# A nanobody against UPF0237 protein A2W80_04365

The starting design is a nanobody of 113 residues, and the modelling cannot place it reliably anywhere on its target, the bacterial UPF0237 protein A2W80_04365. All structures and binding effects described here are computed predictions, not measurements.

Target sequence: MNNNKEQVVITVLGANKPGILAGITRTIADSNVNVEDVSQKIMQDLFALMMMTDFSSANCSFEDFQSRMQAMGDQLQVKVFIQHEDVFRYQHRL

Starting nanobody: QVQLQESGGGLVQPGGSLRLSCAASGTDISKHTLGWYRQAPGKERELVASIDSDGRTTYAESVEGRFTISRDNVKNTLYLQMNSLKPEDTAMYYCRDYRTNSWGQGTQVTVSS

The predicted pose of the binder on its target:
Amino acid sequence: MNNNKEQVVITVLGANKPGILAGITRTIADSNVNVEDVSQKIMQDLFALMMMTDFSSANCSFEDFQSRMQAMGDQLQVKVFIQHEDVFRYQHRL
Amino acid sequence: QVQLQESGGGLVQPGGSLRLSCAASGTDISKHTLGWYRQAPGKERELVASIDSDGRTTYAESVEGRFTISRDNVKNTLYLQMNSLKPEDTAMYYCRDYRTNSWGQGTQVTVSS
């Protein structure tokens, strides 16, 4: 059995309003994704969230998770960016 | 090749009902996140309803309690049941498959007396 973690970074940006964190975290939980770290900042009317998550036990593919999170972002009228750890590790990769 | 084909739009009186269909080909939509969007003249396209791979649904506040999104995996078809229609629901309705980033061509819904 392999204890490799598969880390996925979630970034959420948009106008601050009730329910953003709840909708995002509900979607993460429904996907059986474990939240490892959360950084939330509210600057005036701007909501900013960055989450480090462990995708290794997810109940869906990474592509399906992206789809779920994009739909939730559209519902909440916020931008959701989801990056797999391989992309995040390479500073020249883009 | 993924294709999405909407149908079921039309002219209906206020208070009426319509059922929109989105038939998919070239992909199995049973485990995809899907959505219905609408666009009224002069307005931006907006999300109306979504259904994820686990069957969990979301709705815009303006349609909650009146519209129901559902999926028939045997027919590979997404539905939108629209009840208690209002003139404000008049728009071109589009289905979207988020997994394949595919859109249909749209079906017109017009609510007027």
């Amino acid at each position: 059995m392999n204890n490799n973690k598969e880390q996925v970074v979630i970034t959420v940006l948009g106008a601050n309003k009730p329910g953003i964190l709840a909708g995002i975290t509900r979607t993460i939980a429904d996907s059986n994704v474990n939240v490892e770290d959360v950084s939330q900042k509210i600057m005036q009317d701007l909501f900013a969230l960055m989450m480090m998550t462990d995708f290794s036990s997810a109940n869906c593919s990474f592509e399906d998770f992206q789809s779920r999170m994009q739909a939730m972002g559209d519902q909440l009228q916020v931008k959701v960016f989801i990056q797999h750890e391989d992309v995040f590790r390479y500073q020249h990769r883009l | 090749q993924v294709q999405l084909q909407e149908s079921g739009g039309g002219l209906v009186q206020p208070g009426g009902s319509l059922r929109l269909s989105c038939a998919a080909s070239g992909t199995d939509i049973s485990k995809h996140t899907l959505g219905w969007y609408r666009q009224a003249p002069g307005k931006e396209r907006e999300l109306v309803a979504s259904i994820d791979s686990d069957g969990r649904t979301t709705y815009a506040e303006s349609v909650e309690g009146r519209f129901t999104i559902s999926r028939d995996n045997v027919k590979n078809t997404l539905y939108l049941q629209m009840n208690s229609l209002k003139p404000e629901d008049t728009a071109m309705y589009y289905c979207r498959d988020y997994r394949t980033n595919s859109w249909g061509q749209g079906t017109q819904v017009t609510v007027s007396s």

Residues are numbered sequentially along each chain, with no antibody numbering scheme. Each step makes one change to the current lead, the best design so far, and is judged against it.

## Along CDR2

The first step is Arg56→Tyr, in the binder's CDR2. Without a settled pose, the arginine has no contacts that can be assigned. The change is predicted to strengthen binding greatly, and the variant becomes the current lead. The nanobody now sits on a mostly helical surface, where Tyr56 hydrogen-bonds to target Asp30 and rests against both Asp30 and Arg68. Tyrosine probably suits this spot because it offers a broad ring and a hydrogen-bonding group without bringing a positive charge up to Arg68.

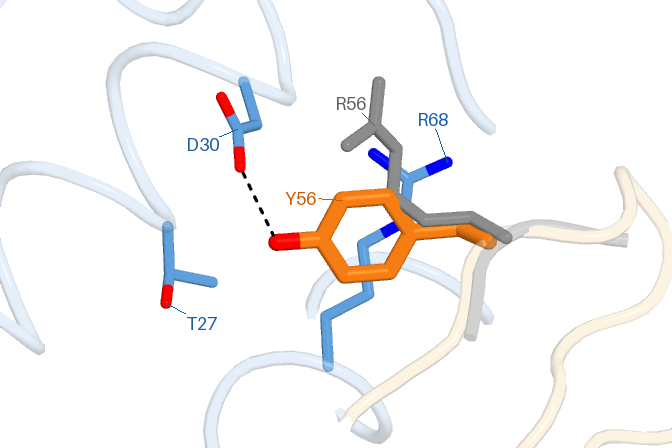
Arg56→Tyr near target Thr27, Asp30 and Arg68, with the old binder overlaid on the new pose, the old side chain gray, the new one orange and target residues blue. Each close-up shows one of several predicted models, with close polar atoms joined by dashes; the text follows the consensus of the predictions, so the two can differ.

Next comes Tyr59→Pro, at a binder residue whose backbone hydrogen-bonds to target Gln75. Binding is predicted to weaken, so tyrosine stays. Pro59 only grazes Gln75, and elsewhere binder Tyr98 loses its packing on target Ser67. Proline lacks an amide hydrogen and restricts the backbone, which may disturb this stretch of the nanobody.

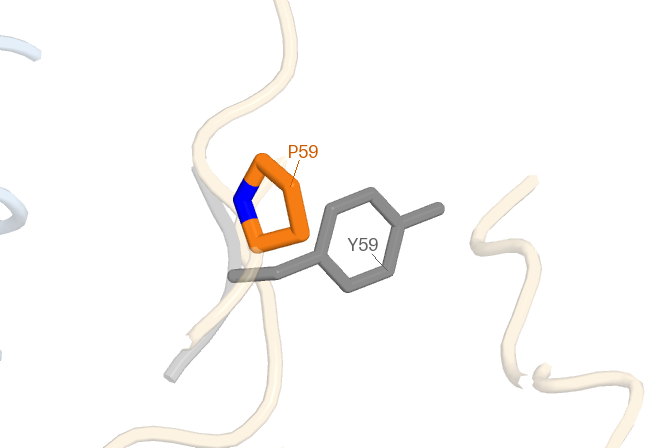
Tyr59→Pro in the binder, with no target residue close enough to be drawn.

Tyr59→Ile replaces the same tyrosine, again with the backbone bond to Gln75 at stake. Affinity is expected to stay about the same, and the lead is unchanged. Isoleucine also loses that bond and merely brushes Gln75. Neither the bond nor the aromatic ring therefore seems essential, and the penalty for proline more likely comes from its backbone constraints.

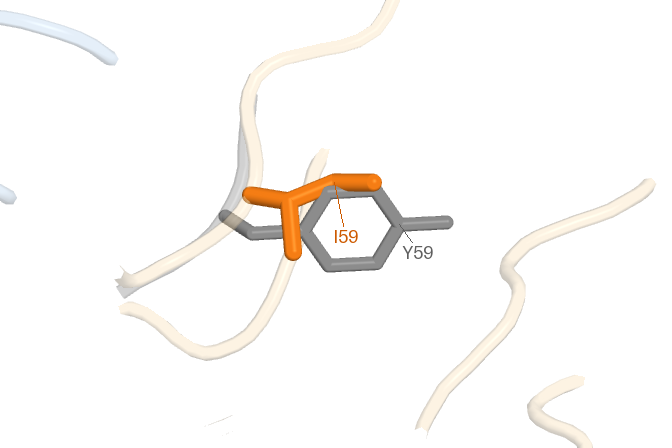
Tyr59→Ile in the binder, with no target residue near enough to appear.

Ser50→Asp alters a small binder residue that makes only faint contact with target Ala71. A large reduction in affinity is expected, and the change is dropped. The variant has no dependable pose from which to read contacts. A plausible cause is that a carboxylate beside Ala71 would give up water without gaining a charged partner.

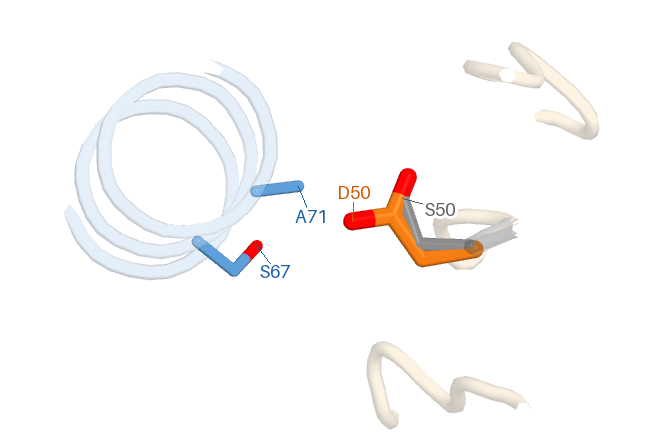
Ser50→Asp near target Ser67 and Ala71, with the variant overlaid on the earlier design's pose.

## Opposite target Glu63, Asp30 and Arg68

In CDR3, Arg99→Val replaces a residue that lies against target Glu63 and forms a salt bridge with it. This step is predicted to weaken binding, and arginine is retained. Valine hardly reaches Glu63, and binder Thr58 also loses its packing on target Ala71. The short, neutral side chain probably costs affinity because it supplies neither the reach nor the charge that the glutamate favors.

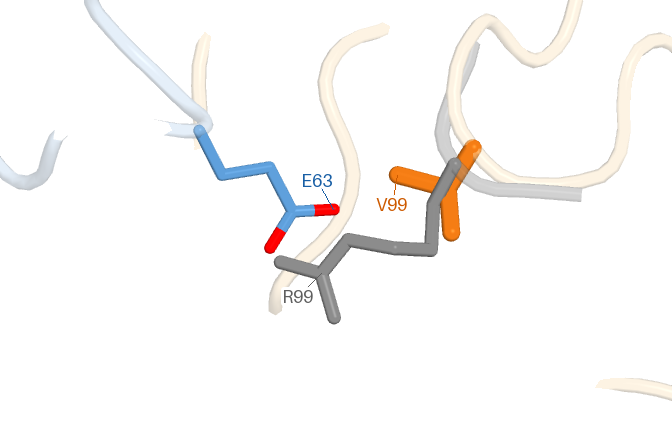
Arg99→Val beside target Glu63.

Tyr56→Asp returns to the binder residue that bonds to target Asp30 and packs on Asp30 and Arg68. Predicted binding weakens sharply, so the lead keeps its tyrosine. The complex no longer settles into a reliable arrangement. Aspartate might in principle pair with Arg68, but it removes the ring and puts a negative charge near Asp30.

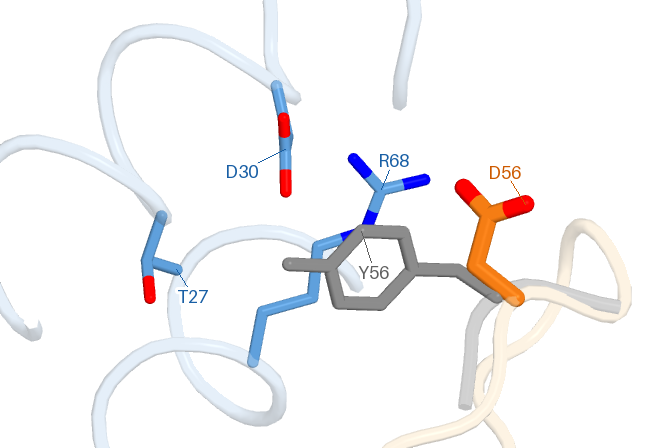
Tyr56→Asp near target Thr27, Asp30 and Arg68, with the variant overlaid on the earlier design's pose.

Tyr56→Gly removes the side chain that makes those same contacts. It too is expected to reduce affinity greatly and is set aside. Again the pose is uncertain. Because glycine brings no charge, repulsion alone cannot account for the results here: the tyrosine itself appears to anchor the interface in a way that arginine, aspartate and glycine do not.

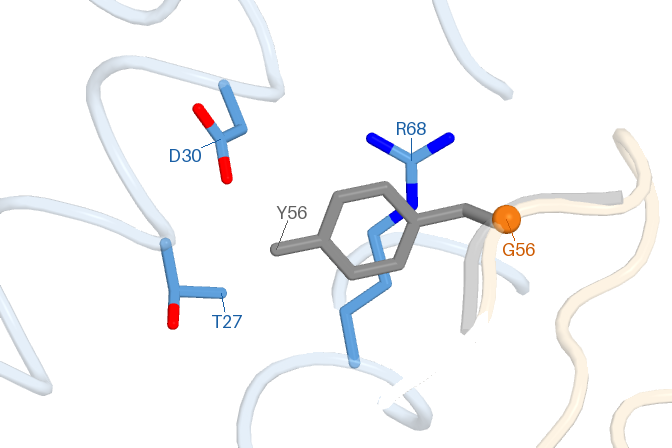
Tyr56→Gly near target Thr27, Asp30 and Arg68, with the variant overlaid on the earlier design's pose.

## The patch around target Ala71

Thr58→Leu changes a CDR2 residue that packs on target Ala71. The change is expected to enhance affinity and is carried into the current lead. Leucine keeps the Ala71 contact and extends to target Met72, although binder Leu47 loses its packing on target Asp74 and Gln75. Alanine and methionine form a nonpolar patch, and covering more of it with a hydrocarbon side chain probably outweighs that loss.

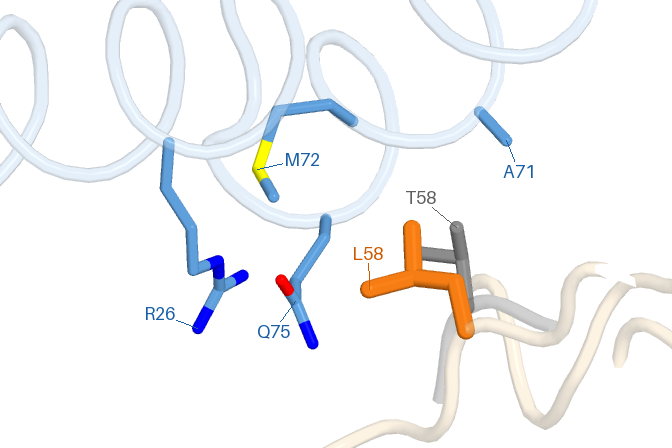
Thr58→Leu among target Arg26, Ala71, Met72 and Gln75.

## The CDR2 turn beside target Asp64

Binder Asp52 forms a salt bridge with target Arg68 while lying against target Asp64, a like charge. The step Asp52→Trp is predicted to weaken binding severely and is not kept. Tryptophan packs on target Thr27, Asp30 and Arg68, and binder Asp54 takes up a salt bridge with Arg68, but binder Thr33 and Ser53 both lose their hydrogen bonds to Asp64. The bulky ring probably unsettles the turn, and its new packing does not appear to compensate.

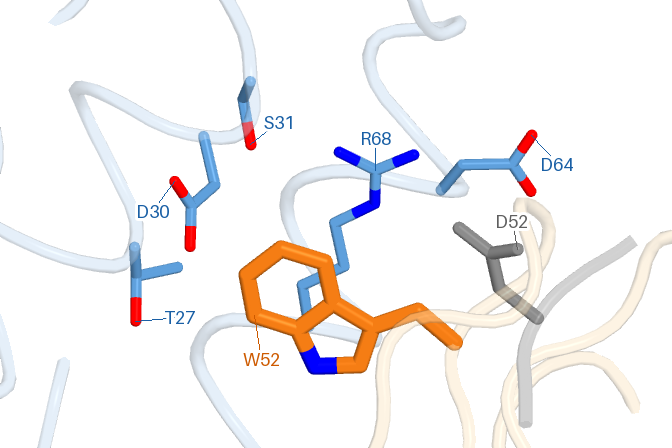
Asp52→Trp among target Thr27, Asp30, Ser31, Asp64 and Arg68.

Next door, Ser53→Lys replaces a binder residue that hydrogen-bonds to target Asp64. Lower affinity is expected, so serine remains. Lysine does pack on Asp64 and form a salt bridge, and binder Leu47 regains contact with target Gln75, while Thr33 loses its bond to Asp64. The contacts do not clearly explain the decline. A compact hydroxyl may simply fit better than a long, flexible cation.

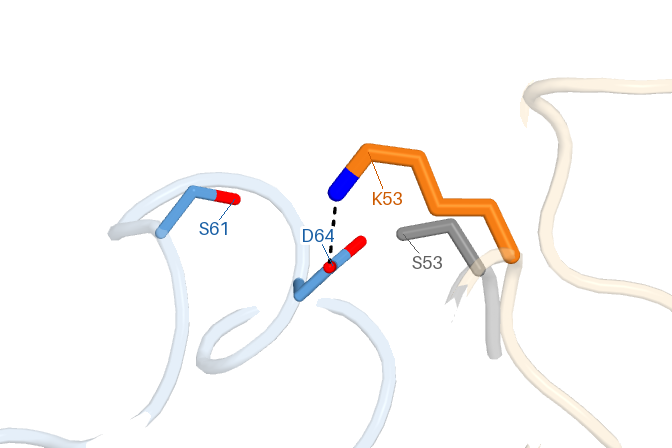
Ser53→Lys beside target Ser61 and Asp64.

Asp54→Ala removes another binder carboxylate that sits close to target Asp64. Predicted binding is essentially unchanged, and the lead keeps Asp54. Alanine touches Asp64 and Arg68 only lightly, while the binder loses Thr33's bond to Asp64 and Tyr98's packing on target Ser67. Either the repulsion is mild or its relief is offset by these losses.

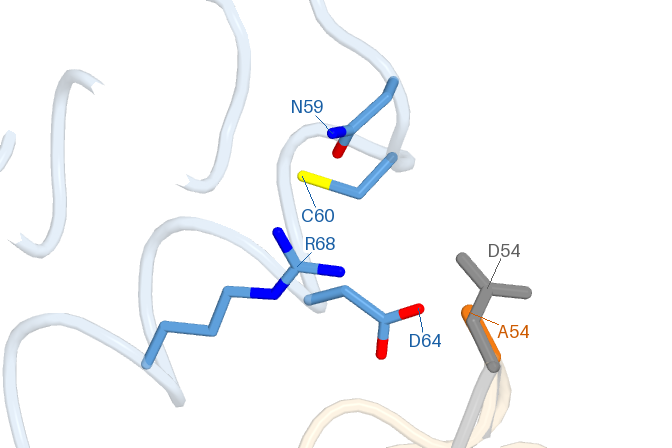
Asp54→Ala near target Asn59, Cys60, Asp64 and Arg68.

## The helix from target Ser67 to Gln75

Tyr98→Thr shortens a CDR3 side chain that lies across target Ser67, Gln70 and Ala71. The step is expected to reduce affinity substantially, and tyrosine is retained. Threonine makes only glancing contact with Ser67 and Gln70, and binder Thr33 loses its bond to target Asp64. The smaller residue is probably unable to cover this stretch of helix.

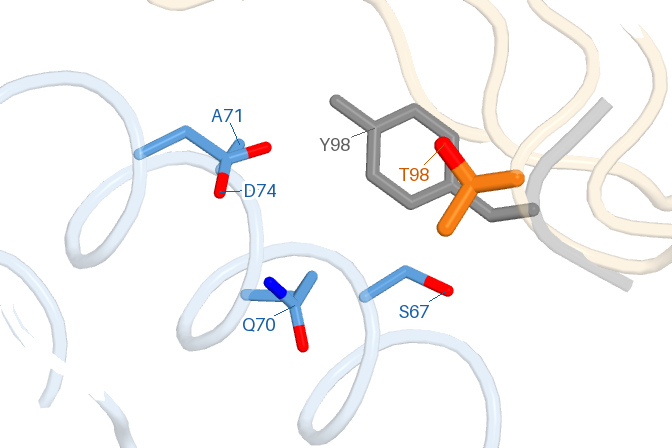
Tyr98→Thr facing target Ser67, Gln70, Ala71 and Asp74.

Tyr98→Leu puts an aliphatic side chain in place of the ring on those same residues. No appreciable change in affinity is expected, and the lead stays as it is. Leucine gives up Ser67 but still packs on Gln70 and Ala71. Together with the threonine result, this suggests that position 98 needs enough bulk to lie against the helix but need not be aromatic.

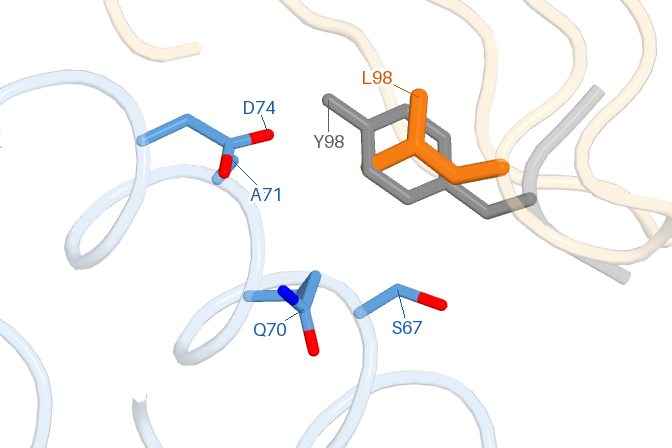
Tyr98→Leu facing target Ser67, Gln70, Ala71 and Asp74.

Back in CDR2, Leu58→Asp replaces the binder's contact with target Ala71 and Met72. Binding is predicted to become much weaker, and the change is discarded. No trustworthy pose emerges. Aspartate resembles leucine in its branching, so the likely problem is its charge, which is costly to bury against a nonpolar patch.

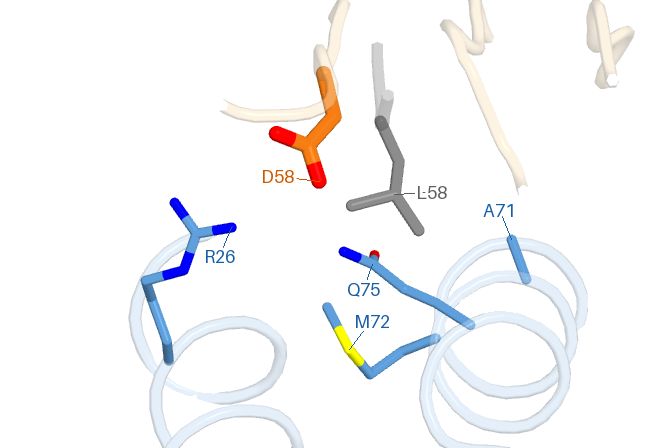
Leu58→Asp among target Arg26, Ala71, Met72 and Gln75.

Leu58→Tyr brings a larger, aromatic residue to the position covering Ala71 and Met72. This is also predicted to weaken binding greatly, leaving leucine in place. Tyrosine packs on target Gln75 instead of the patch, and the interface rearranges. Binder Leu47 moves from Ala71 to target Asp74 and Gln75, binder Tyr37 loses its packing on Asp74, and Thr33 loses its bond to Asp64. Binder Asp54 gains a salt bridge with Arg68. The ring seems too large for the space that leucine fills.

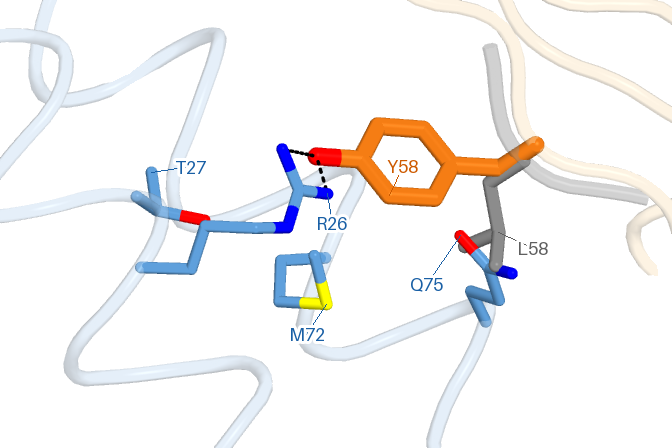
Leu58→Tyr near target Arg26, Thr27, Met72 and Gln75, with the old binder overlaid on the new pose.

## Small and charged residues across the CDRs

In CDR1, Thr33→Ala trims a residue that hydrogen-bonds to target Asp64 and packs on target Ser67. The change is predicted to strengthen binding, and the variant becomes the current lead. Alanine only skims Ser67, and binder Tyr98 loses its packing on Ala71, but binder Ser53 gains a backbone hydrogen bond to Asp64. The smaller residue may let the CDR2 turn settle better against that aspartate. The result also suggests that losing Thr33's bond was not, by itself, what hurt earlier variants.

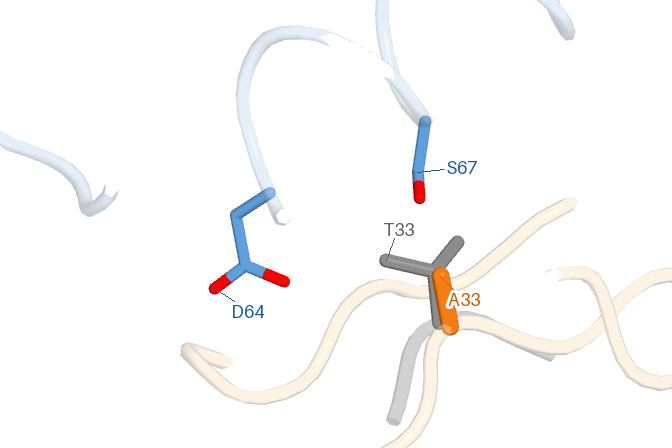
Thr33→Ala beside target Asp64 and Ser67.

Ser50→Glu revisits the binder serine that lightly contacts target Ala71. Affinity is expected to fall steeply, so serine stays. As with aspartate, the nanobody cannot be placed with confidence. A longer reach does not rescue a carboxylate here, although these variants cannot separate the cost of charge from that of added size.

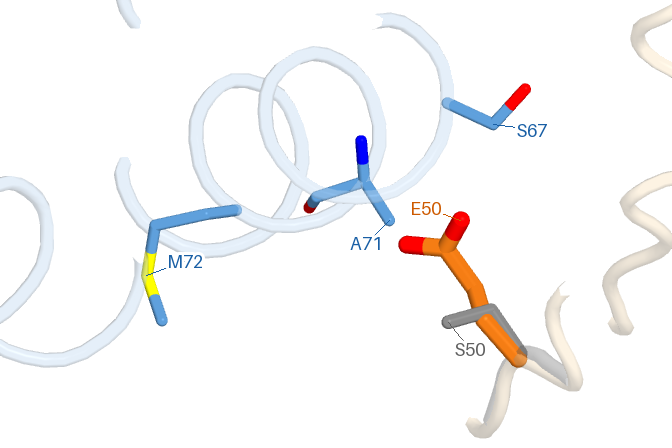
Ser50→Glu near target Ser67, Ala71 and Met72, with the variant overlaid on the earlier design's pose.

Arg99→Lys exchanges one cation for another at the binder's salt bridge with target Glu63. Predicted affinity holds about level, and arginine remains in the lead. Lysine preserves both the packing and the salt bridge. Set beside the valine result, this points to a long, positive side chain as the requirement, with no special need for arginine.

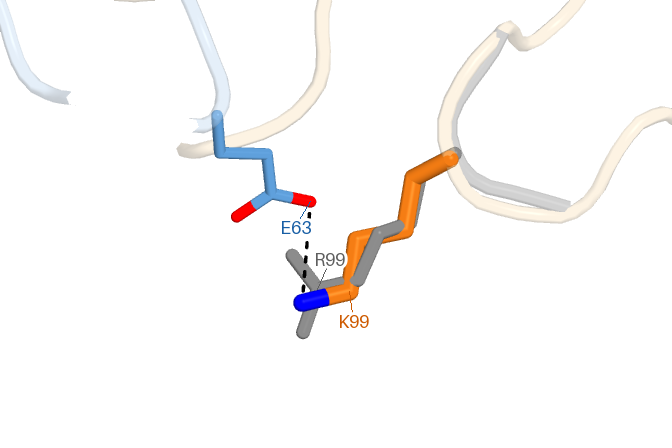
Arg99→Lys beside target Glu63.

Asp52→Ala removes the binder carboxylate that pairs with target Arg68 and lies against target Asp64. The step is expected to reduce affinity and is not adopted. Alanine still packs on Asp64, and binder Asp54 gains a salt bridge with Arg68 and a backbone hydrogen bond to Asp64. Meanwhile, binder Leu58 loses the packing it has in the lead against target Gln75. Both a small and a large replacement thus fall short of Asp52, suggesting that its salt bridge is worth the nearby like charge and that Asp54 is an imperfect substitute.

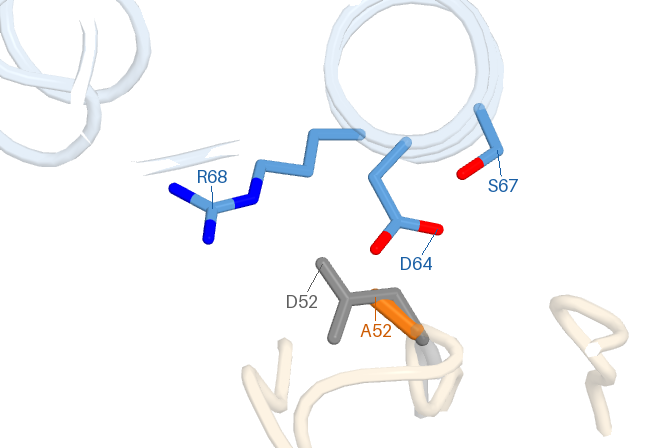
Asp52→Ala near target Asp64, Ser67 and Arg68.

## What the target wants from a binder

The best design overall carries Arg56→Tyr, Thr58→Leu and Thr33→Ala. It has a confidently modelled interface and is predicted to bind far more strongly than the starting nanobody.

Final sequence: QVQLQESGGGLVQPGGSLRLSCAASGTDISKHALGWYRQAPGKERELVASIDSDGYTLYAESVEGRFTISRDNVKNTLYLQMNSLKPEDTAMYYCRDYRTNSWGQGTQVTVSS

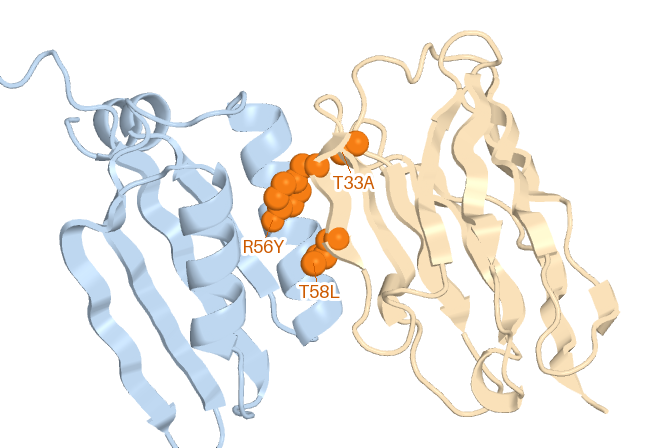
The whole final complex, with the target pale blue, the binder pale orange and the side chains that differ from the start shown as orange spheres.

The predictions favor an interface built around CDR2. They call for tyrosine at binder position 56, against target Asp30 and Arg68, and a medium-sized nonpolar residue such as leucine at 58, over Ala71, Met72 and Gln75. Aspartate at 52 pairs with Arg68, serine at 53 bonds to Asp64, and alanine is preferred to threonine at nearby position 33.

In CDR3, the predictions favor tyrosine or leucine at 98 against the target helix, and arginine or lysine at 99 opposite Glu63. Binder Tyr37 and Arg96 engage target Asp74, and Leu47 packs on Ala71, though none of these was varied. Position 54 tolerates alanine, and 59 tolerates isoleucine.

The predictions argue against acidic residues at binder positions 50, 56 and 58, bulky rings at 52 and 58, lysine at 53 and proline at 59. They also disfavor the short side chains tried at 56, 98 and 99. On this target, a side chain's fit appears to matter more than whether it adds a new contact.